Nanobody recognition of a putative bacterial pre-16S rRNA nuclease

The site on this putative pre-16S rRNA nuclease poses a problem of mixed chemistry. Basic and acidic side chains lie among amides and hydrophobic groups, so a nanobody must cover nonpolar surface while compensating polar groups for the water they lose. All structures and binding changes described here come from a computational model, and none has been observed experimentally.

Target sequence: MKIVGIDLGRRTVGIAISDALEMIASPVNTYRIRENDLQGALECVKIVIEEYGVGKIVLGLPKNMNGTIGPQAEYCLEFKKMLEEETKLEVIMVDERMTSIMANNAMLEADLSRNKRKQNVDKIAASIILQSYLDKK

Starting nanobody: EVQLQESGGGLVQAGGSLRLSCAASGRTFSIEAMGWFRQAPGKEREFVAEIRTSDGYTYYADSVKGRFTISRDNAKNTVYLQMNSLKPEDTAVYYCAALVDDDSFPFYWGQGTQVTVSS

In silico complex, binder last:
């Protein structure tokens, strides 16, 4: 069974998938949704779950800098509940403060410009979130 | 797109003071908060201090409360970290961070400035 990684935004849903051995995360797509449309986000994720045979979900948790739960993290926790109820799959939360550090370090090692780093992070954010989980499990 | 540039790091004796600066530039909808993290060799990056844009409210890690002060110059889009009563354990690379209103990865990081506190 594969693992899906999710980077939930207010207007986007970034999705990544693991290989069958759960070692490498790869991006699938970043879908655009209407602002705050969690049901639309859920439908995007359900399509991927069915297509790839997913057994577990990893979801980014965008905490405040100080580690407290703010409005964006609450939005993602609401989505966690929706996912658990609809899919019956385990949803693991990953601290996005830590994944943003990993992404920045990786892009600096590749000597990418700041503008290119932002563009690359936006395209691969879900895979970075998923890879962080895979590296630690 | 936000770009962050730290300055003010250096070598200082224990009990001394340093003031770090971080200038934010580029085009963004808004910077919701700015702050400082630090990373000592072989350790994970840790939160130090944060200041919110909306109300100027400040947060500090327990290890620096009463010794460090974060402040902001709204006109220059610059934050400062005044570090007093420095200890050798404060030795680290200090990173400026910004939280922005973004649909994805809302955190922006500077390249860091080294602070070394000798005993």
């Amino acid at each position: 069974m594969k693992i899906v990684g999710i980077d939930l935004g207010r207007r986007t849903v970034g999705i990544a998938i693991s290989d069958a051995l759960e070692m490498i995360a790869s991006p699938v797509n970043t879908y655009r949704i209407r602002e705050n449309d969690l049901q639309g986000a859920l439908e995007c994720v359900k399509i991927v779950i069915e297509e790839y045979g997913v057994g577990k979900i990893v979801l980014g948790l965008p905490k405040n800098m100080n580690g407290t739960i703010g409005p964006q993290a609450e939005y993602c926790l609401e989505f966690k509940k929706m996912l658990e109820e609809e899919t019956k799959l385990e949803v693991i939360m990953v601290d996005e403060r830590m994944t943003s550090i990993m992404a920045n370090n990786a892009m600096l090692e590749a000597d990418l410009s700041r503008n290119k780093r932002k563009q690359n992070v936006d395209k691969i954010a879900a895979s970075i979130i998923l890879q962080s989980y895979l590296d630690k499990k | 797109e936000v770009q962050l540039q730290e300055s003010g790091g250096g070598l200082v004796q224990a009990g001394g003071s340093l003031r770090l600066s971080c200038a934010a530039s580029g085009r963004t909808f808004s910077i919701e908060a700015m702050g400082w993290f630090r990373q000592a060799p072989g350790k994970e990056r840790e939160f130090v201090a944060e200041i919110r844009t909306s109300d100027g409210y400040t947060y500090y890690a327990d290890s620096v409360k009463g010794r460090f002060t974060i402040s902001r110059d709204n006109a220059k889009n610059t934050v400062y970290l005044q570090m007093n009563s420095l200890k050798p354990e404060d030795t680290a690379v200090y990173y400026c961070a910004a939280l922005v209103d973004d649909d994805s990865f809302p955190f922006y990081w500077g390249q860091g400035t080294q602070v070394t506190v000798s005993s």

Numbering is sequential along each chain, rather than by an antibody scheme. Each round makes a substitution in the nanobody and compares the result with the parent sequence, the best design so far.

Round 1. Phe107Leu replaces a CDR3 ring that rests against target Arg97. Predicted affinity decreases sharply. Leucine reaches target Met65 as well as Arg97, but binder Tyr108 loses its hold on target Lys118. A flat ring probably fits here better than a branched chain.

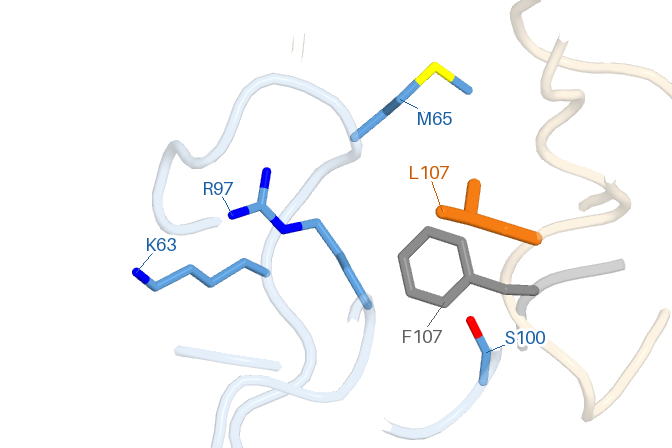
Phe107Leu near target Met65, Arg97 and Ser100, with the old side chain gray, the new one orange and target residues blue. In every panel, a dashed line is a polar contact in that particular model; the text counts only contacts that most of the models share.

Round 2. Ala98Ile enlarges a CDR3 residue that only grazes target Met65. The substitution is expected to reduce affinity. Isoleucine makes no closer contact, and binder Ser104 loses its hydrogen bond to target Asp7. The added bulk may disturb the loop.

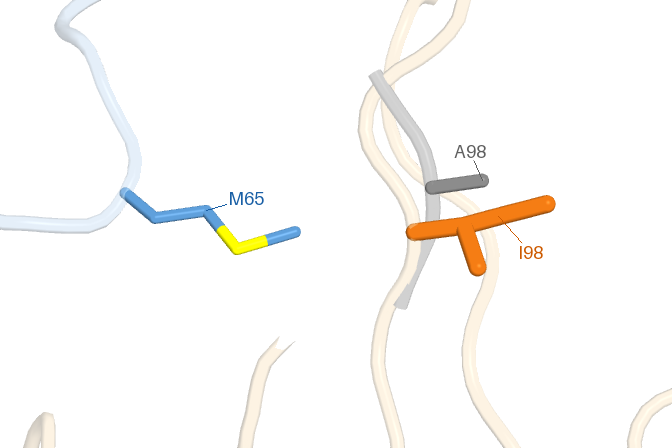
Ala98Ile beside target Met65.

Round 3. Ala33Asn puts an amide in CDR1, where alanine lightly touches target Met65. Predicted binding is improved, and this variant becomes the parent sequence. Asparagine itself only brushes target Asn64 and Met65. However, binder Glu50 gains contact with Asn64 and a hydrogen bond to the Met65 backbone, while binder Asp101 forms a salt bridge with target Arg10. The benefit therefore seems indirect, and it comes despite loss of the bond from binder Ser104 to target Asp7.

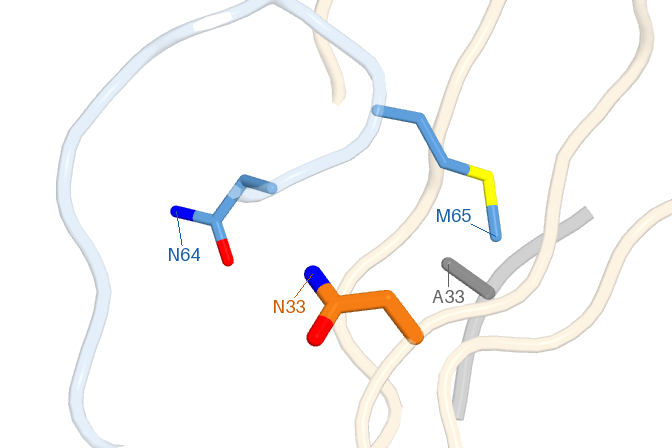
Ala33Asn beside target Asn64 and Met65.

Round 4. Asp101Tyr exchanges the CDR3 carboxylate paired with target Arg10 for a phenol. Predicted affinity decreases. Tyrosine lies against Arg10 and hydrogen-bonds to target Glu35, while its backbone bonds to target Gln72. These contacts apparently do not make up for the ion pair.

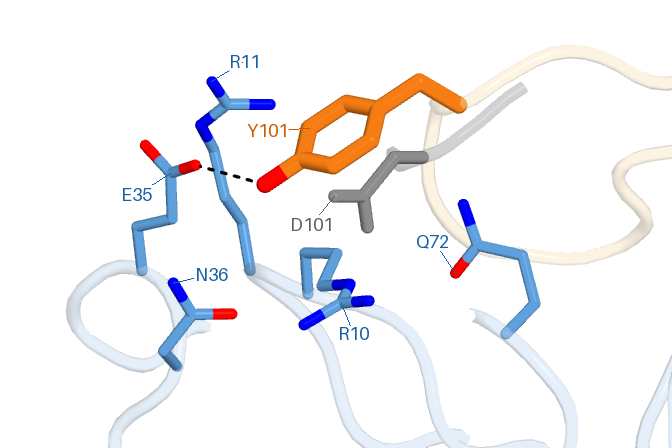
Asp101Tyr with target Arg10, Glu35 and Gln72.

Round 5. Glu50Thr shortens a CDR2 residue that lies against target Asn64 and Met65 and hydrogen-bonds to the Met65 backbone and to both backbone and side chain of Asn66. Predicted binding is greatly reduced. The model yields no reliable complex, so new contacts cannot be assigned. A short hydroxyl side chain probably cannot span this network.

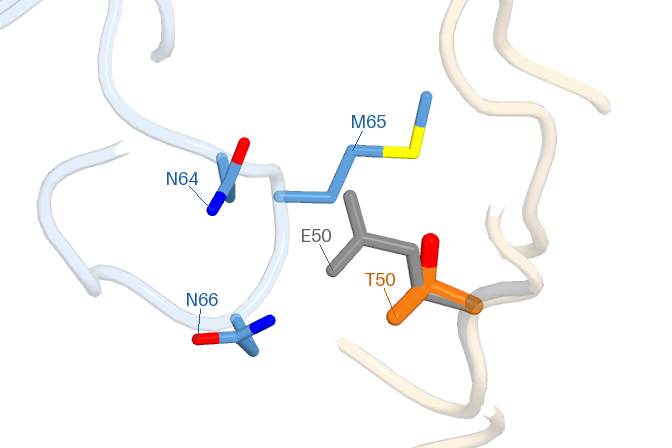
Glu50Thr laid onto the parent's pose, with target Asn64, Met65 and Asn66.

Round 6. Glu50Leu offers a hydrocarbon to the same target loop, Asn64 to Asn66. A large decrease in affinity is predicted, again with an uncertain binding geometry. Leucine could in principle suit the methionine, but it cannot accept hydrogen bonds.

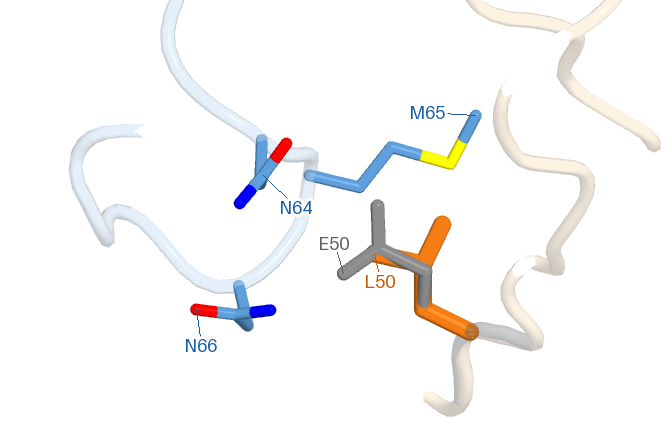
Glu50Leu superimposed on the parent's pose, with target Asn64, Met65 and Asn66.

Round 7. Glu50Val replaces the same hydrogen-bonding glutamate with a compact, branched group. This is expected to reduce affinity severely, and the model settles on no dependable arrangement. Valine lacks both reach and polarity.

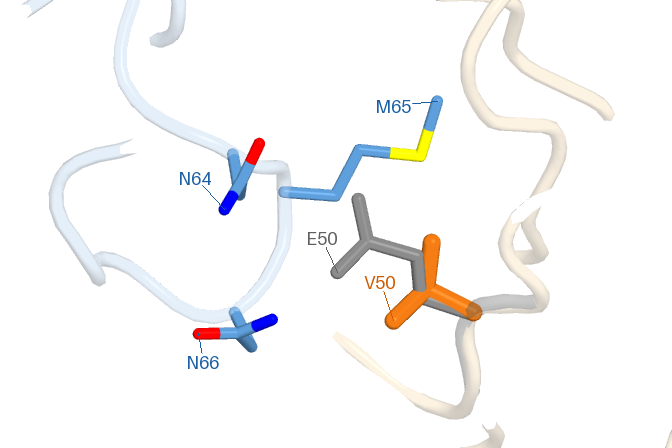
Glu50Val placed in the parent's pose, beside target Asn64, Met65 and Asn66.

Round 8. Glu50Gly removes the side chain that meets this target loop altogether. Predicted affinity decreases steeply, with no trustworthy pose. Since glycine cannot crowd anything, the likeliest common cause in all four variants is loss of the glutamate's interactions.

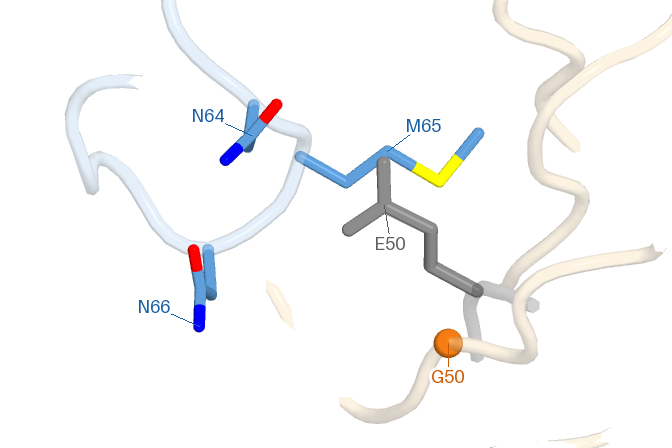
Glu50Gly with target Asn64, Met65 and Asn66.

Round 9. Phe107Ser removes a ring that, in the present parent, contacts target Pro62, Glu96, Arg97 and Ser100. Predicted binding is much reduced, and the nanobody cannot be placed with confidence. Serine presumably leaves this broad patch uncovered.

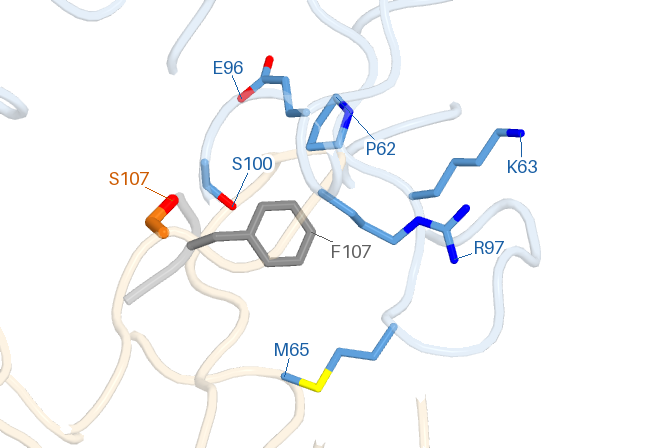
Phe107Ser laid onto the parent's pose, with target Pro62, Glu96, Arg97 and Ser100.

Round 10. Asp102Ser neutralizes a CDR3 residue in slight contact with target Gly9 and Arg10. Predicted affinity decreases. Serine finds no lasting partner, binder Glu32 loses its hydrogen bond to target Gln72, and binder Glu50 loses contact with target Asn64. The aspartate may help through longer-range attraction or by shaping the loop.

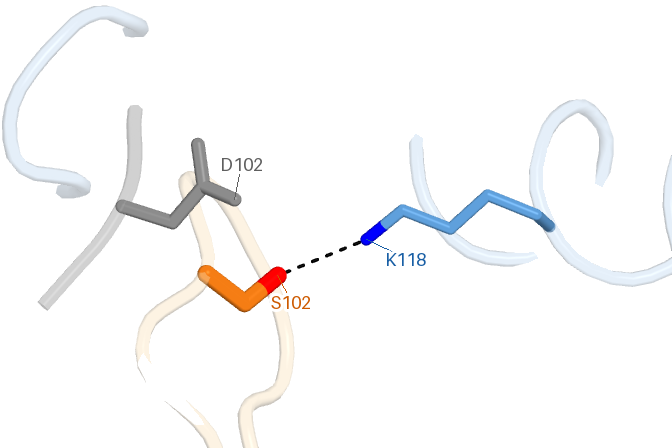
Asp102Ser with target Lys118.

Round 11. Asp101Ser puts a small, neutral group in place of the partner of target Arg10. The substitution is expected to reduce affinity. The salt bridge disappears, and the residue makes only a backbone hydrogen bond to target Gln72. Together with the tyrosine result, this suggests that charge matters more than size here.

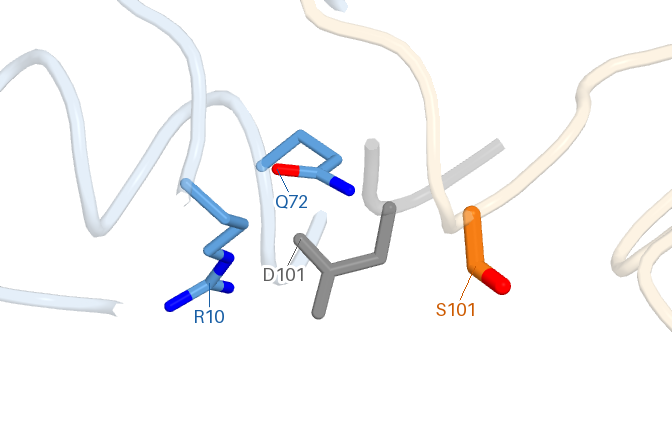
Asp101Ser with target Arg10 and Gln72.

Round 12. Phe105Tyr adds a hydroxyl to a CDR3 ring nestled among target Glu96, Thr99, Ser100, Val121, Ala125 and Ile129. Predicted binding is reduced. Tyrosine hydrogen-bonds to the Ser100 backbone but keeps close packing only with Ser100 and Val121. The hydroxyl probably prevents the ring from seating fully in this partly hydrophobic recess.

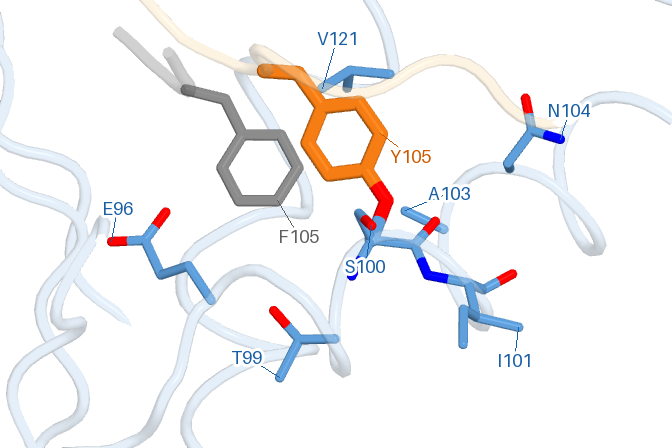
Phe105Tyr among target Glu96, Thr99, Ser100 and Val121.

Round 13. Leu99Met alters a CDR3 residue that skims target Lys63, Asn64, Met65 and Gln72. The model predicts a decrease in affinity. Methionine brushes only Lys63 and Met65, and binder Glu50 loses both hydrogen bonds to the target backbone. Leucine may act as a support for that network.

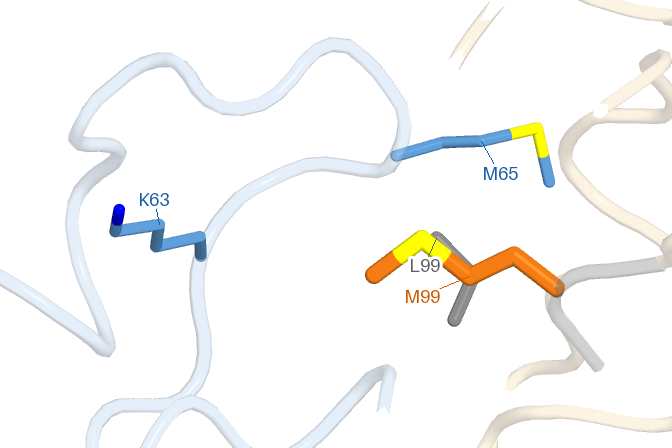
Leu99Met near target Lys63 and Met65, with the parent laid onto the new pose.

Round 14. Pro106Glu replaces a rigid CDR3 residue in glancing contact with target Pro62, Gln72 and Glu96. Predicted affinity increases greatly, and the variant becomes the parent sequence. The glutamate's own contacts do not explain this, for it sits near the like charge of target Asp122. Elsewhere, binder Asp101 gains a hydrogen bond to target Gln72, and binder Asp103 bonds backbone to backbone with target Arg10. Binder Phe105 leaves target Ser100 and now lies among target Leu8, Gly9, Arg10, Pro62, Gln72, Tyr75 and Cys76. Removing proline may free the loop to adopt a better-fitting shape.

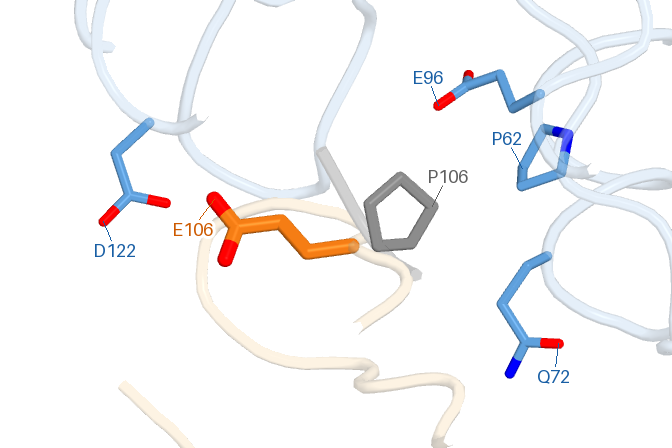
Pro106Glu with target Pro62, Gln72, Glu96 and Asp122.

Round 15. Phe107Gln puts a flexible amide in place of the ring that still covers target Pro62, Glu96, Arg97 and Ser100. Predicted binding is markedly reduced. Glutamine makes only faint contact with target Met65, Arg97 and Ser100. As with leucine and serine, the missing aromatic face is the likely cause.

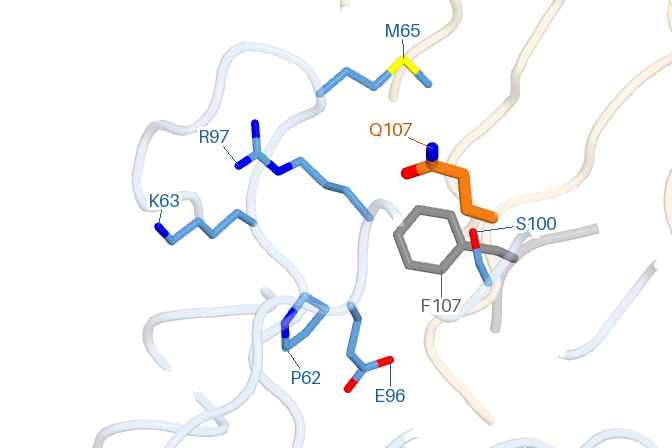
Phe107Gln with target Pro62, Met65, Glu96, Arg97 and Ser100.

Round 16. Tyr59Gly deletes a CDR2 ring that leans against target Asn66. Predicted affinity decreases. Glycine makes no steady contact, and binder Glu50 shifts its packing from target Asn64 to Asn66. The ring probably helps to enclose this target loop.

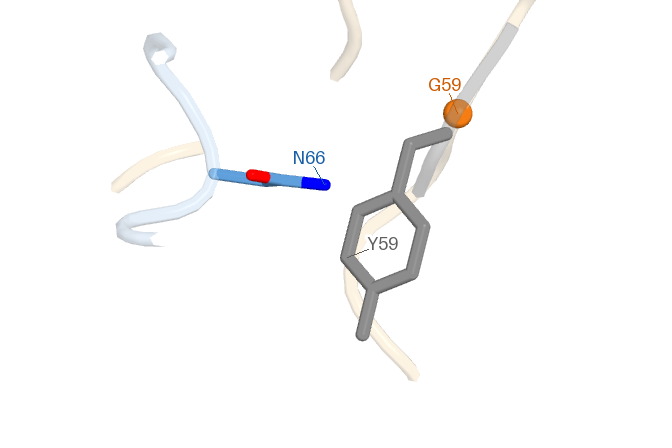
Tyr59Gly beside target Asn66.

Round 17. Asp101Pro replaces a residue that now both pairs with target Arg10 and hydrogen-bonds to target Gln72. The substitution is expected to reduce affinity substantially. Proline merely rests against Gln72, and binder Glu50 loses its bonds to the target backbone. Loss of charge is probably compounded by a constraint on the loop.

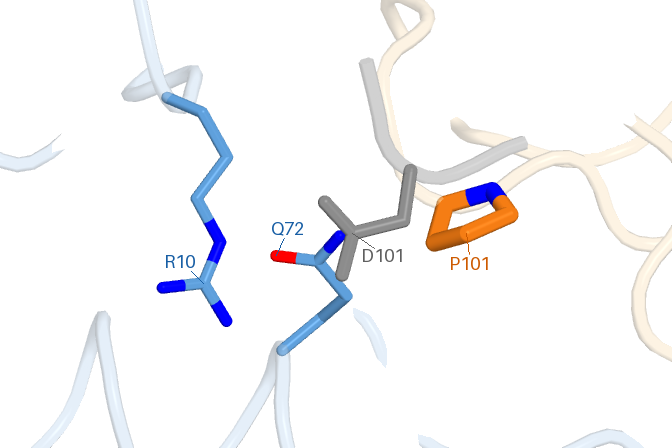
Asp101Pro with target Arg10 and Gln72.

Round 18. Asn33Val makes hydrophobic the CDR1 residue that lightly touches target Asn64 and Met65. Predicted affinity decreases strongly. Valine sits more closely against Met65, but binder Glu50 loses its Asn64 contact and its bond to the Met65 backbone. Both were also absent with alanine, which suggests that asparagine helps to position the glutamate.

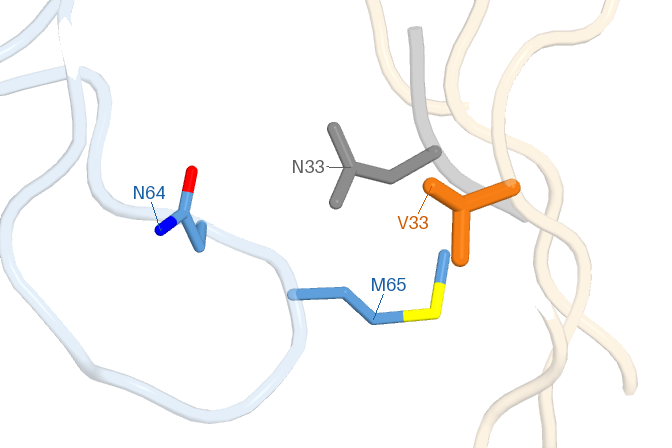
Asn33Val beside target Asn64 and Met65.

The best design overall is that of round 14, Ala33Asn + Pro106Glu. Its predicted binding is greatly improved over the start, and its interface is modelled with confidence.

Final nanobody: EVQLQESGGGLVQAGGSLRLSCAASGRTFSIENMGWFRQAPGKEREFVAEIRTSDGYTYYADSVKGRFTISRDNAKNTVYLQMNSLKPEDTAVYYCAALVDDDSFEFYWGQGTQVTVSS

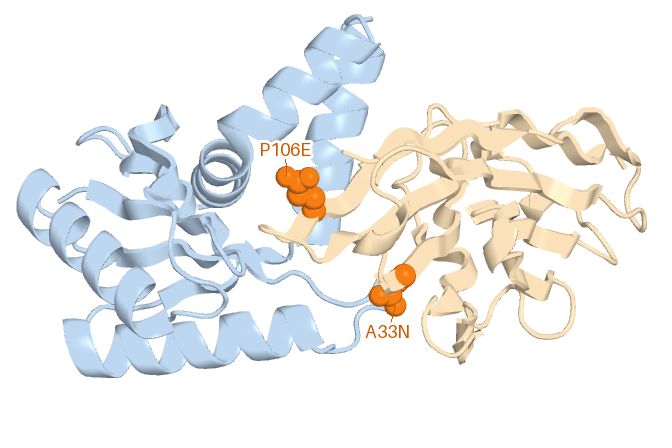
The final complex, with the target pale blue, the nanobody pale orange and the substituted side chains as orange spheres.

The predictions favor a binder that grips the target's Asn64 to Asn66 loop with a long hydrogen-bond acceptor, Glu50, accompanied by Asn33 and Leu99 and flanked by the ring of Tyr59. Binder Phe37, Phe47 and Ala97 supply nonpolar cover for target Met65, and binder Trp109 meets the helix bearing target Ser100 and Ile101, although these positions are not varied here.

In CDR3, the predictions favor carboxylates facing the target's arginines: Asp101 for Arg10 and the untested Asp103 for Arg11 and Arg32, with Asp102 retained between them. Position 107 calls for an aromatic face against target Pro62, Glu96, Arg97 and Ser100. At position 105, phenylalanine is preferred to tyrosine, though that comparison precedes the loop's rearrangement. Glutamate is preferred to proline at 106, perhaps for backbone freedom more than for charge.

The changes to avoid are shortening Glu50 or making it nonpolar, neutralizing Asp101 or Asp102, removing the rings at 59 or 107, and placing branched hydrophobic groups at 33 or 98. In these models, a new local contact rarely compensates for disturbing the hydrogen bonds and salt bridges around it.